The target is a putative pterin-4-alpha-carbinolamine dehydratase from unclassified Armatimonadota, possibly one domain of the full protein.

Target sequence: MERRKLDPHEIETMLPTLGGWSYNGEQIRKTFKFGSYKDGLVFAVAVGQLADRMDHHPDLFIGYQRVEVGLNTHDLGGISTFDFELARQIESLV

Starting binder, an 85-residue minibinder: DSEIYEMLISKTFERKGDTYELHVFFLKDDKGKYLVFHLESSNGSSTTVKIPESFLSDPEGKKETFEVLKQLAKLYGVEIKFNNN

Every structure here is a model, and every binding effect is predicted from the modeled interface rather than measured.

The binder's fourth strand pairs with the target strand running from D59 to I62, through backbone hydrogen bonds from binder T48 and K50. Binder helix 2 lies against the target helix carrying Y37, L41, V45 and Q49. Binder F55 rests on target Y37, G63 and Y64, and binder R15 forms a salt bridge with target D52. The starting design serves as the first lead.

## Design 1: V49M, L75E

Binder V49, on strand 4, packs against target L60 and I62, while binder L75, on helix 2, meets target G48 and Q49. The predicted effect of V49M with L75E is to weaken binding greatly. The model cannot place this binder reliably. Either the longer methionine or the new charge could be responsible.

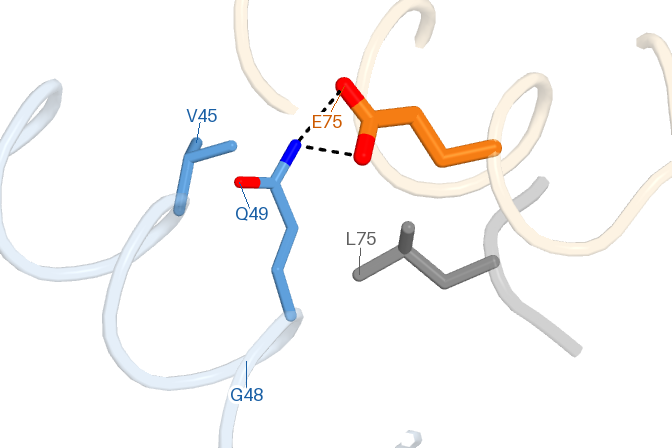
L75E near target V45, G48 and Q49, with the old side chain gray, the new one orange and target residues blue. These views use one predicted model apiece and draw its polar contacts as dashes; the text goes by what most predictions agree on, which may be fewer bonds.

## Design 2: V49K

This mutation changes only the binder valine that contacts target L60 and I62. If tested, V49K is expected to finish far behind the current lead. No dependable binding mode emerges, probably because lysine brings a charge into a hydrophobic patch where it is costly to bury.

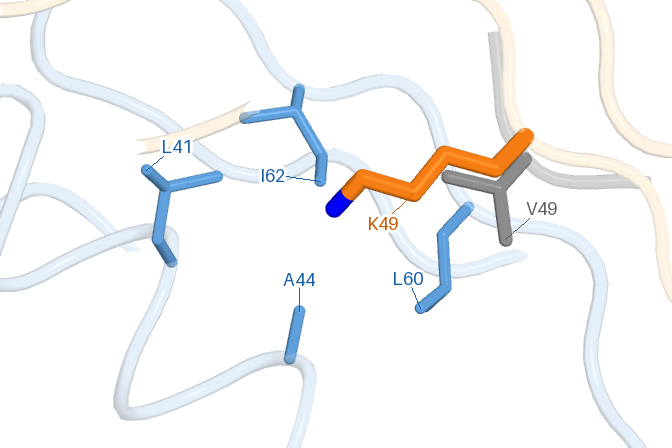
V49K, laid onto the earlier design's pose, with target L41, A44, L60 and I62.

## Design 3: R15F, L75Q

Binder R15, on strand 1, pairs with target D52, and binder L75 lies against target G48 and Q49. Once R15F and L75Q are introduced, the predicted interaction weakens sharply. The binder's placement becomes uncertain. Phenylalanine cannot form the salt bridge and glutamine is more polar than leucine, so either may contribute.

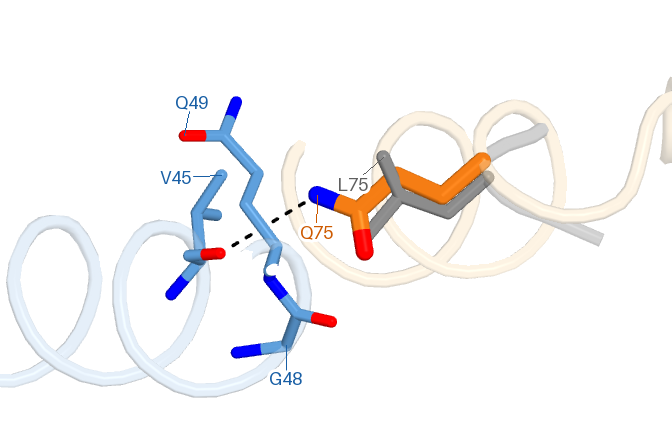
L75Q with target V45, G48 and Q49.

## Design 4: Y34F, S46F

Binder Y34, on strand 3, rests on target F61, and binder S46, on strand 4, only grazes target H57, D59 and H74. The modeled complex suggests that Y34F with S46F loosens binding relative to the current lead. Binder F34 keeps the contact with target F61, and binder F46 now packs against target H74. These contacts do not explain the decline.

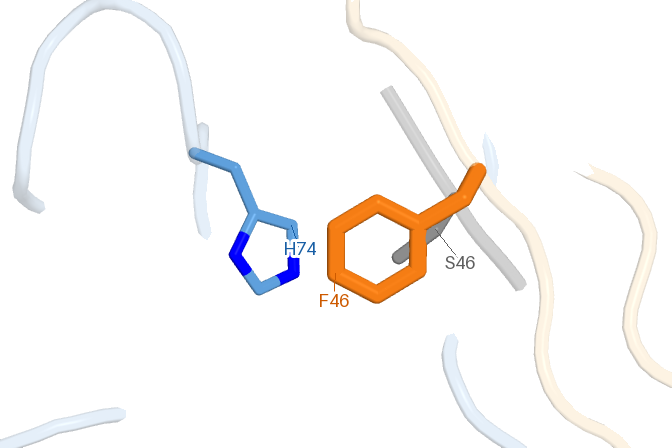
S46F with target H74.

## Design 5: F55W

Binder F55, on helix 1, sits against target Y37, G63 and Y64. Compared with the current lead, F55W is predicted to bind worse. The model no longer settles on a trustworthy arrangement. Tryptophan is still aromatic, but its larger ring system may not fit where the target strand turns into a loop.

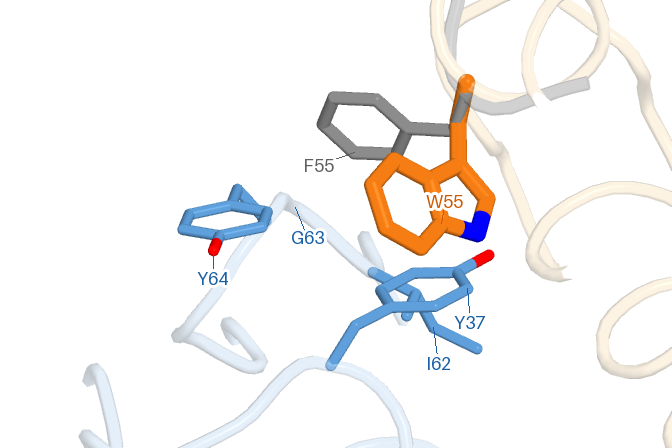
F55W with target Y37, I62, G63 and Y64.

## Design 6: T47E

Binder T47, on strand 4, packs against target H57 and hydrogen-bonds to the backbone of target P58. What T47E does to predicted binding is weaken it severely. The complex cannot be modeled with confidence. A likely cause is the negative charge, arriving in a sheltered spot near target D59.

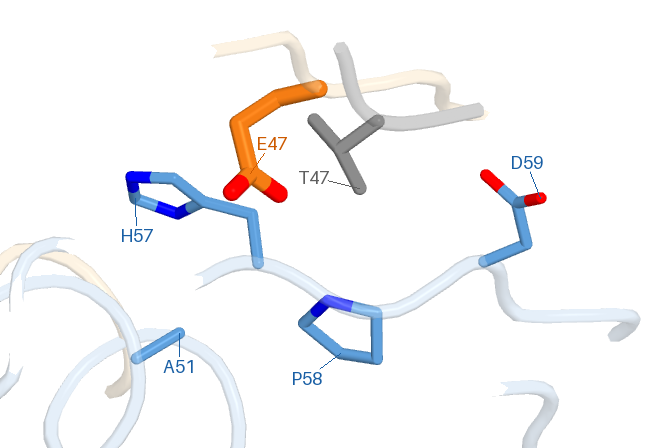
T47E, laid onto the earlier design's pose, with target A51, H57, P58 and D59.

## Design 7: V68A

Binder V68, on helix 2, contacts target L41 and V45. If tested, V68A should come out far ahead of the current lead, according to the model. Binder A68 still touches target L41, and binder Q71 now packs against target V45. The smaller side chain may let the helices settle together more comfortably, and alanine also favors helix formation more than valine does. V68A is carried forward.

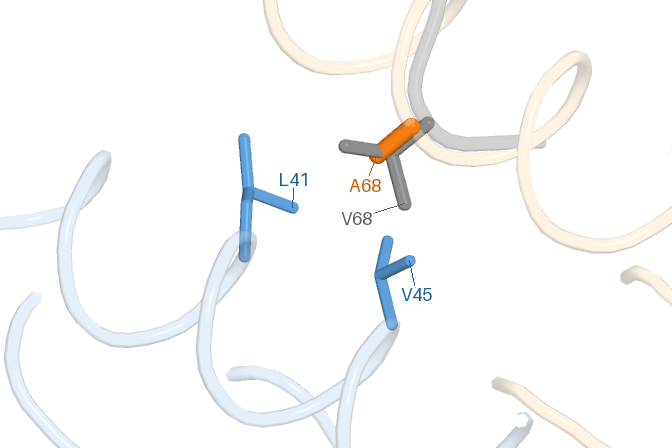
V68A with target L41 and V45.

## Design 8: E64R

Binder E64, on helix 2, lies against target K38. With E64R introduced, the computed interaction weakens. The arginine still packs there, but it places a positive charge beside the lysine's own. Repulsion is the likely cost.

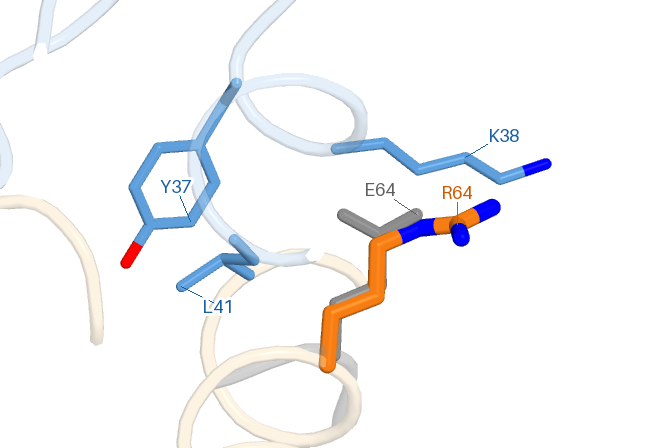
E64R with target Y37, K38 and L41.

## Design 9: V49I, S54E

Binder V49 contacts target L60 and I62, whereas binder S54, on helix 1, has no lasting target contact. The modeled complex suggests that V49I with S54E tightens binding over the current lead. Binder I49 keeps the same partners, and binder E54 remains uninvolved. Isoleucine may fill the patch better while retaining the branched shape that suits a strand, though its share of the gain is not isolated. Both mutations are carried forward.

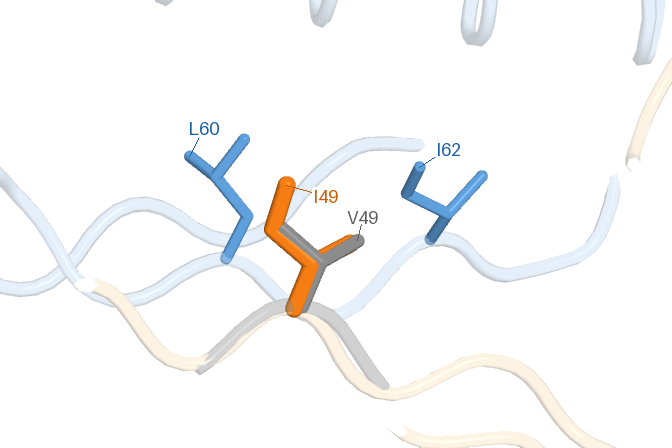
V49I with target L60 and I62.

## Design 10: R15H, E64F

Binder R15 makes the salt bridge to target D52, and binder E64 touches target K38. Against the current lead, R15H with E64F is predicted to be far worse. No reliable docking is found. Histidine is shorter than arginine and mostly uncharged, so a lost salt bridge is plausible, as in design 3. The bulky ring at binder position 64 could also be at fault.

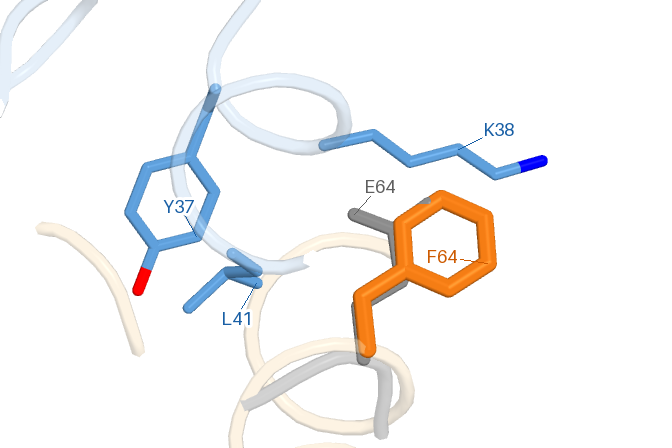
E64F with target Y37, K38 and L41.

## Design 11: S46A, Y76W

Binder S46 brushes target H57, P58 and H74. Binder Y76, on helix 2, packs against target D52 and H57 and hydrogen-bonds to the latter. The expected effect of S46A with Y76W is to leave binding about as it is.

Binder A46 only skims target D59 and H74. Binder W76 keeps the tyrosine's packing partners, adds target G48 and shifts its hydrogen bond to that glycine's backbone, while binder L75 loses contact with it. Gains and losses may cancel, and the current lead stays.

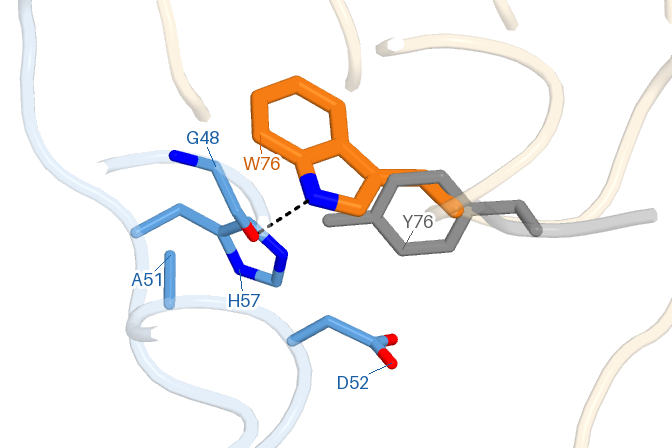
Y76W with target G48, A51, D52 and H57.

## Design 12: R15K, T48V

Binder R15 pairs with target D52, and binder T48, on strand 4, forms backbone hydrogen bonds with target D59 and L60. If tested, R15K with T48V is expected to fall behind the current lead. The salt bridge and backbone bonds all survive, and binder L75 gains contact with target D52. The contacts offer no clear reason for the drop.

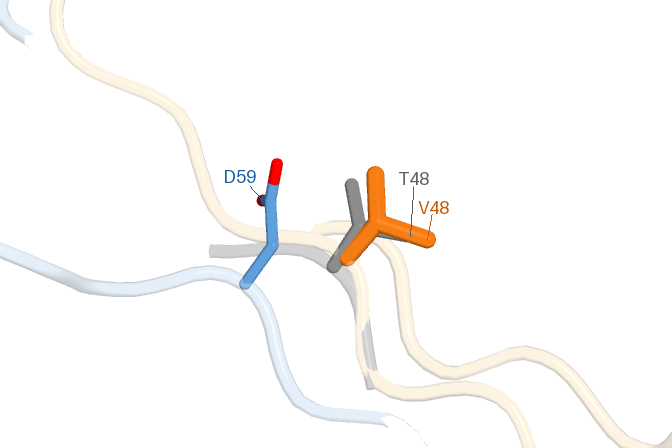
T48V with target D59.

## Design 13: N43R, T47W

Binder N43, in a loop, hydrogen-bonds to target D55, and binder T47 engages target H57 and P58. Once N43R and T47W are introduced, the predicted interaction persists essentially unaltered, so neither is kept.

Binder R43 forms a salt bridge with target D55. Binder W47 retains the backbone bond to target P58 and packs against target G48, H57 and P58, but binder T48 loses its bond to target D59. A large ring is accommodated here, which suggests that charge rather than size hurts design 6.

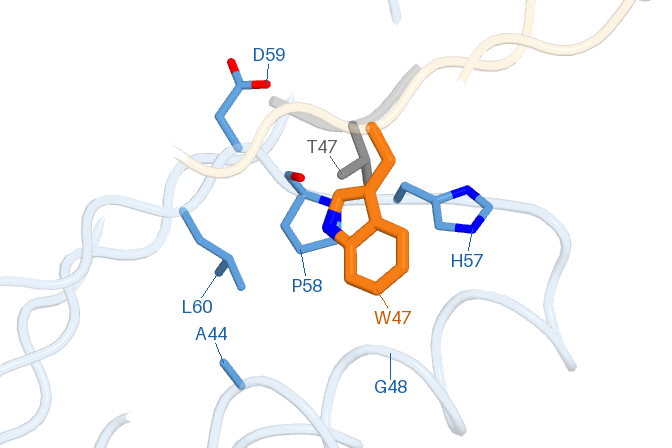
T47W with target A44, G48, H57, P58, D59 and L60.

## Design 14: E3K

Binder E3, on strand 1, makes no persistent contact with the target. The model suggests that E3K leaves binding about unchanged from the current lead. The lysine finds no partner either, and is probably too remote for the charge reversal to matter. It is not kept.

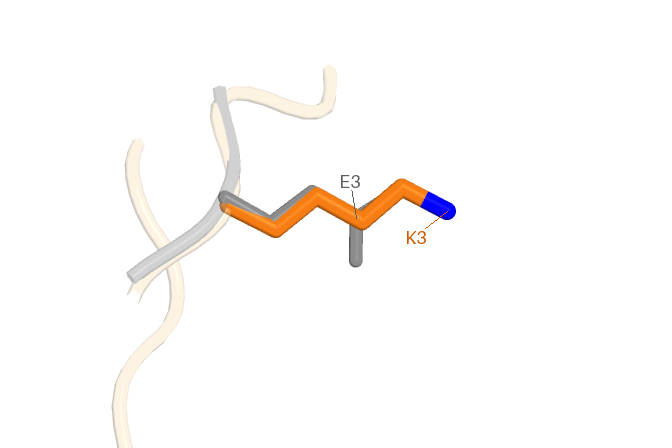
E3K, with no target residue close enough to be drawn.

## Design 15: D29E, L75I

Binder D29, on strand 2, has no regular target partner, while binder L75 packs against target G48 and Q49. Relative to the current lead, D29E with L75I is predicted to bind better.

Binder E29 makes no steady contact, and binder I75 packs against target Q49 and D52. Binder K16 gains a salt bridge and a backbone hydrogen bond with target D52. Binder Y76 picks up target G48 but gives up its hydrogen bond to target H57. The rearrangement around target D52 may explain the gain, although neither mutation is tried alone. Both are carried forward.

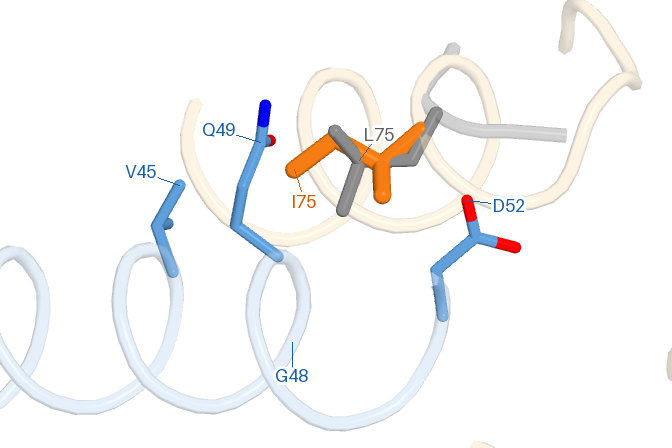
L75I with target V45, G48, Q49 and D52.

## Design 16: G61I, T65S

On helix 2, binder G61 hardly reaches target Y37, and binder T65 hydrogen-bonds to it. In the prediction, G61I with T65S leaves binding roughly where it is.

Binder S65 preserves the hydrogen bond, binder I61 packs against target Y37 and Y64, and binder S46 gains a hydrogen bond to target H74. Meanwhile, binder K16 lets go of target D52, and binder K50 stops packing against target F61. These changes may offset one another, and the current lead stays.

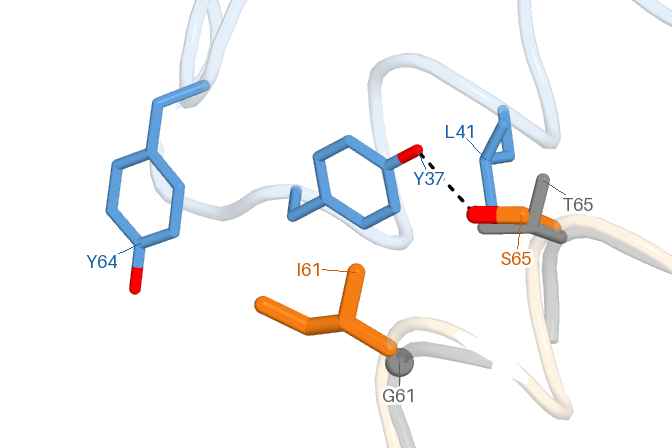
T65S and G61I with target Y37, L41 and Y64.

## Design 17: H23S, E64L

Binder H23, on strand 2, has no stable target contact, and binder E64 lies against target K38. If tested, H23S with E64L is expected to come out about level with the current lead. Binder S23 finds no partner, and binder L64 still packs against the lysine. A negative charge therefore seems dispensable here, even though a positive one is unfavorable in design 8. Neither mutation is kept.

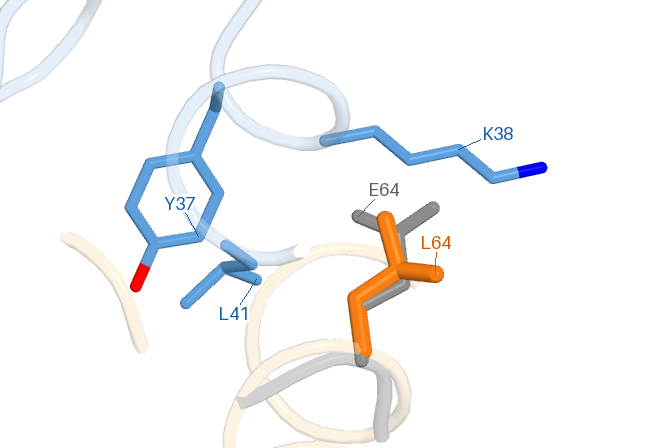
E64L with target Y37, K38 and L41.

## Design 18: I49F

Binder I49 packs against target L60 and I62. Once I49F is introduced, the modeled interaction weakens. The ring contacts target A44 and L60 but no longer I62, and binder Y76 loses target G48. Hydrophobicity alone appears insufficient, as the site seems to prefer a compact, branched side chain.

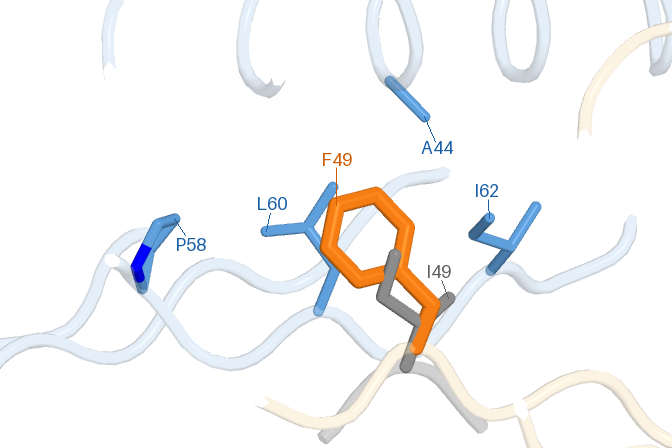
I49F with target A44, P58, L60 and I62.

## Design 19: T65V

Binder T65 hydrogen-bonds to target Y37. The modeled complex suggests that T65V loosens binding compared with the current lead. Valine packs against target Y37 and L41 but cannot make that bond. Since it is close to threonine in shape, and serine is tolerated in design 16, the missing hydroxyl is the likely cause.

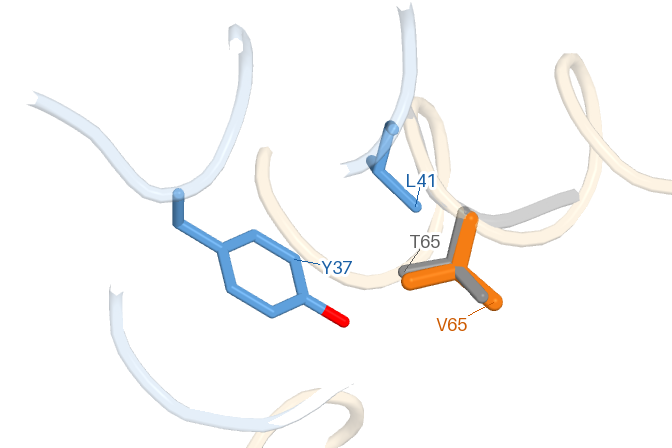
T65V with target Y37 and L41.

## The final design

The best overall is design 15, which carries D29E, V49I, S54E, V68A and L75I. Its interface is modeled with confidence, and it is predicted to bind far better than the starting design.

Final sequence: DSEIYEMLISKTFERKGDTYELHVFFLKEDKGKYLVFHLESSNGSSTTIKIPEEFLSDPEGKKETFEALKQLAKIYGVEIKFNNN

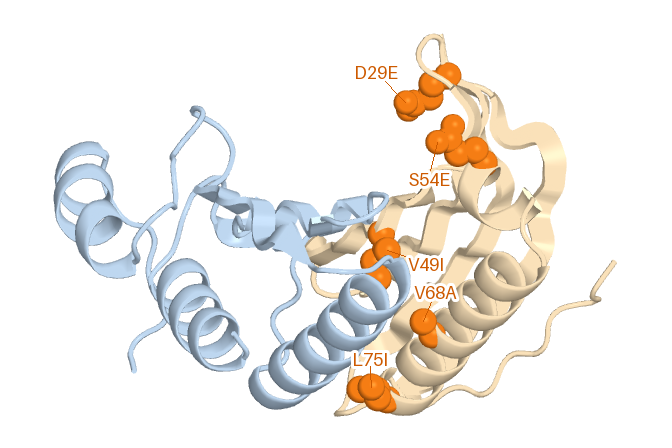
The whole final complex, with the target pale blue, the binder pale orange and side chains that differ from the start as orange spheres.

## What this target wants

The predictions favor a binder that pairs a strand with target L60 through I62 and lays a helix along the neighboring target helix. On the strand, binder position 49 prefers isoleucine or valine against target L60 and I62, with phenylalanine poorer and lysine much poorer. Binder position 47 accepts threonine or, in the combination tried, tryptophan, but glutamate should be avoided. Nearby, binder position 55 favors phenylalanine over tryptophan.

On the helix, the clearest gain comes from a small alanine at binder position 68, facing target L41. Binder position 65 favors a hydroxyl for target Y37, and position 64 should avoid a positive charge beside target K38.

Around target D52, the predictions favor keeping arginine at binder position 15, isoleucine or leucine at 75 and an aromatic ring at 76. That guidance is less certain, because these positions change only alongside others. Throughout, fit and charge appear to matter more than simply adding contacts.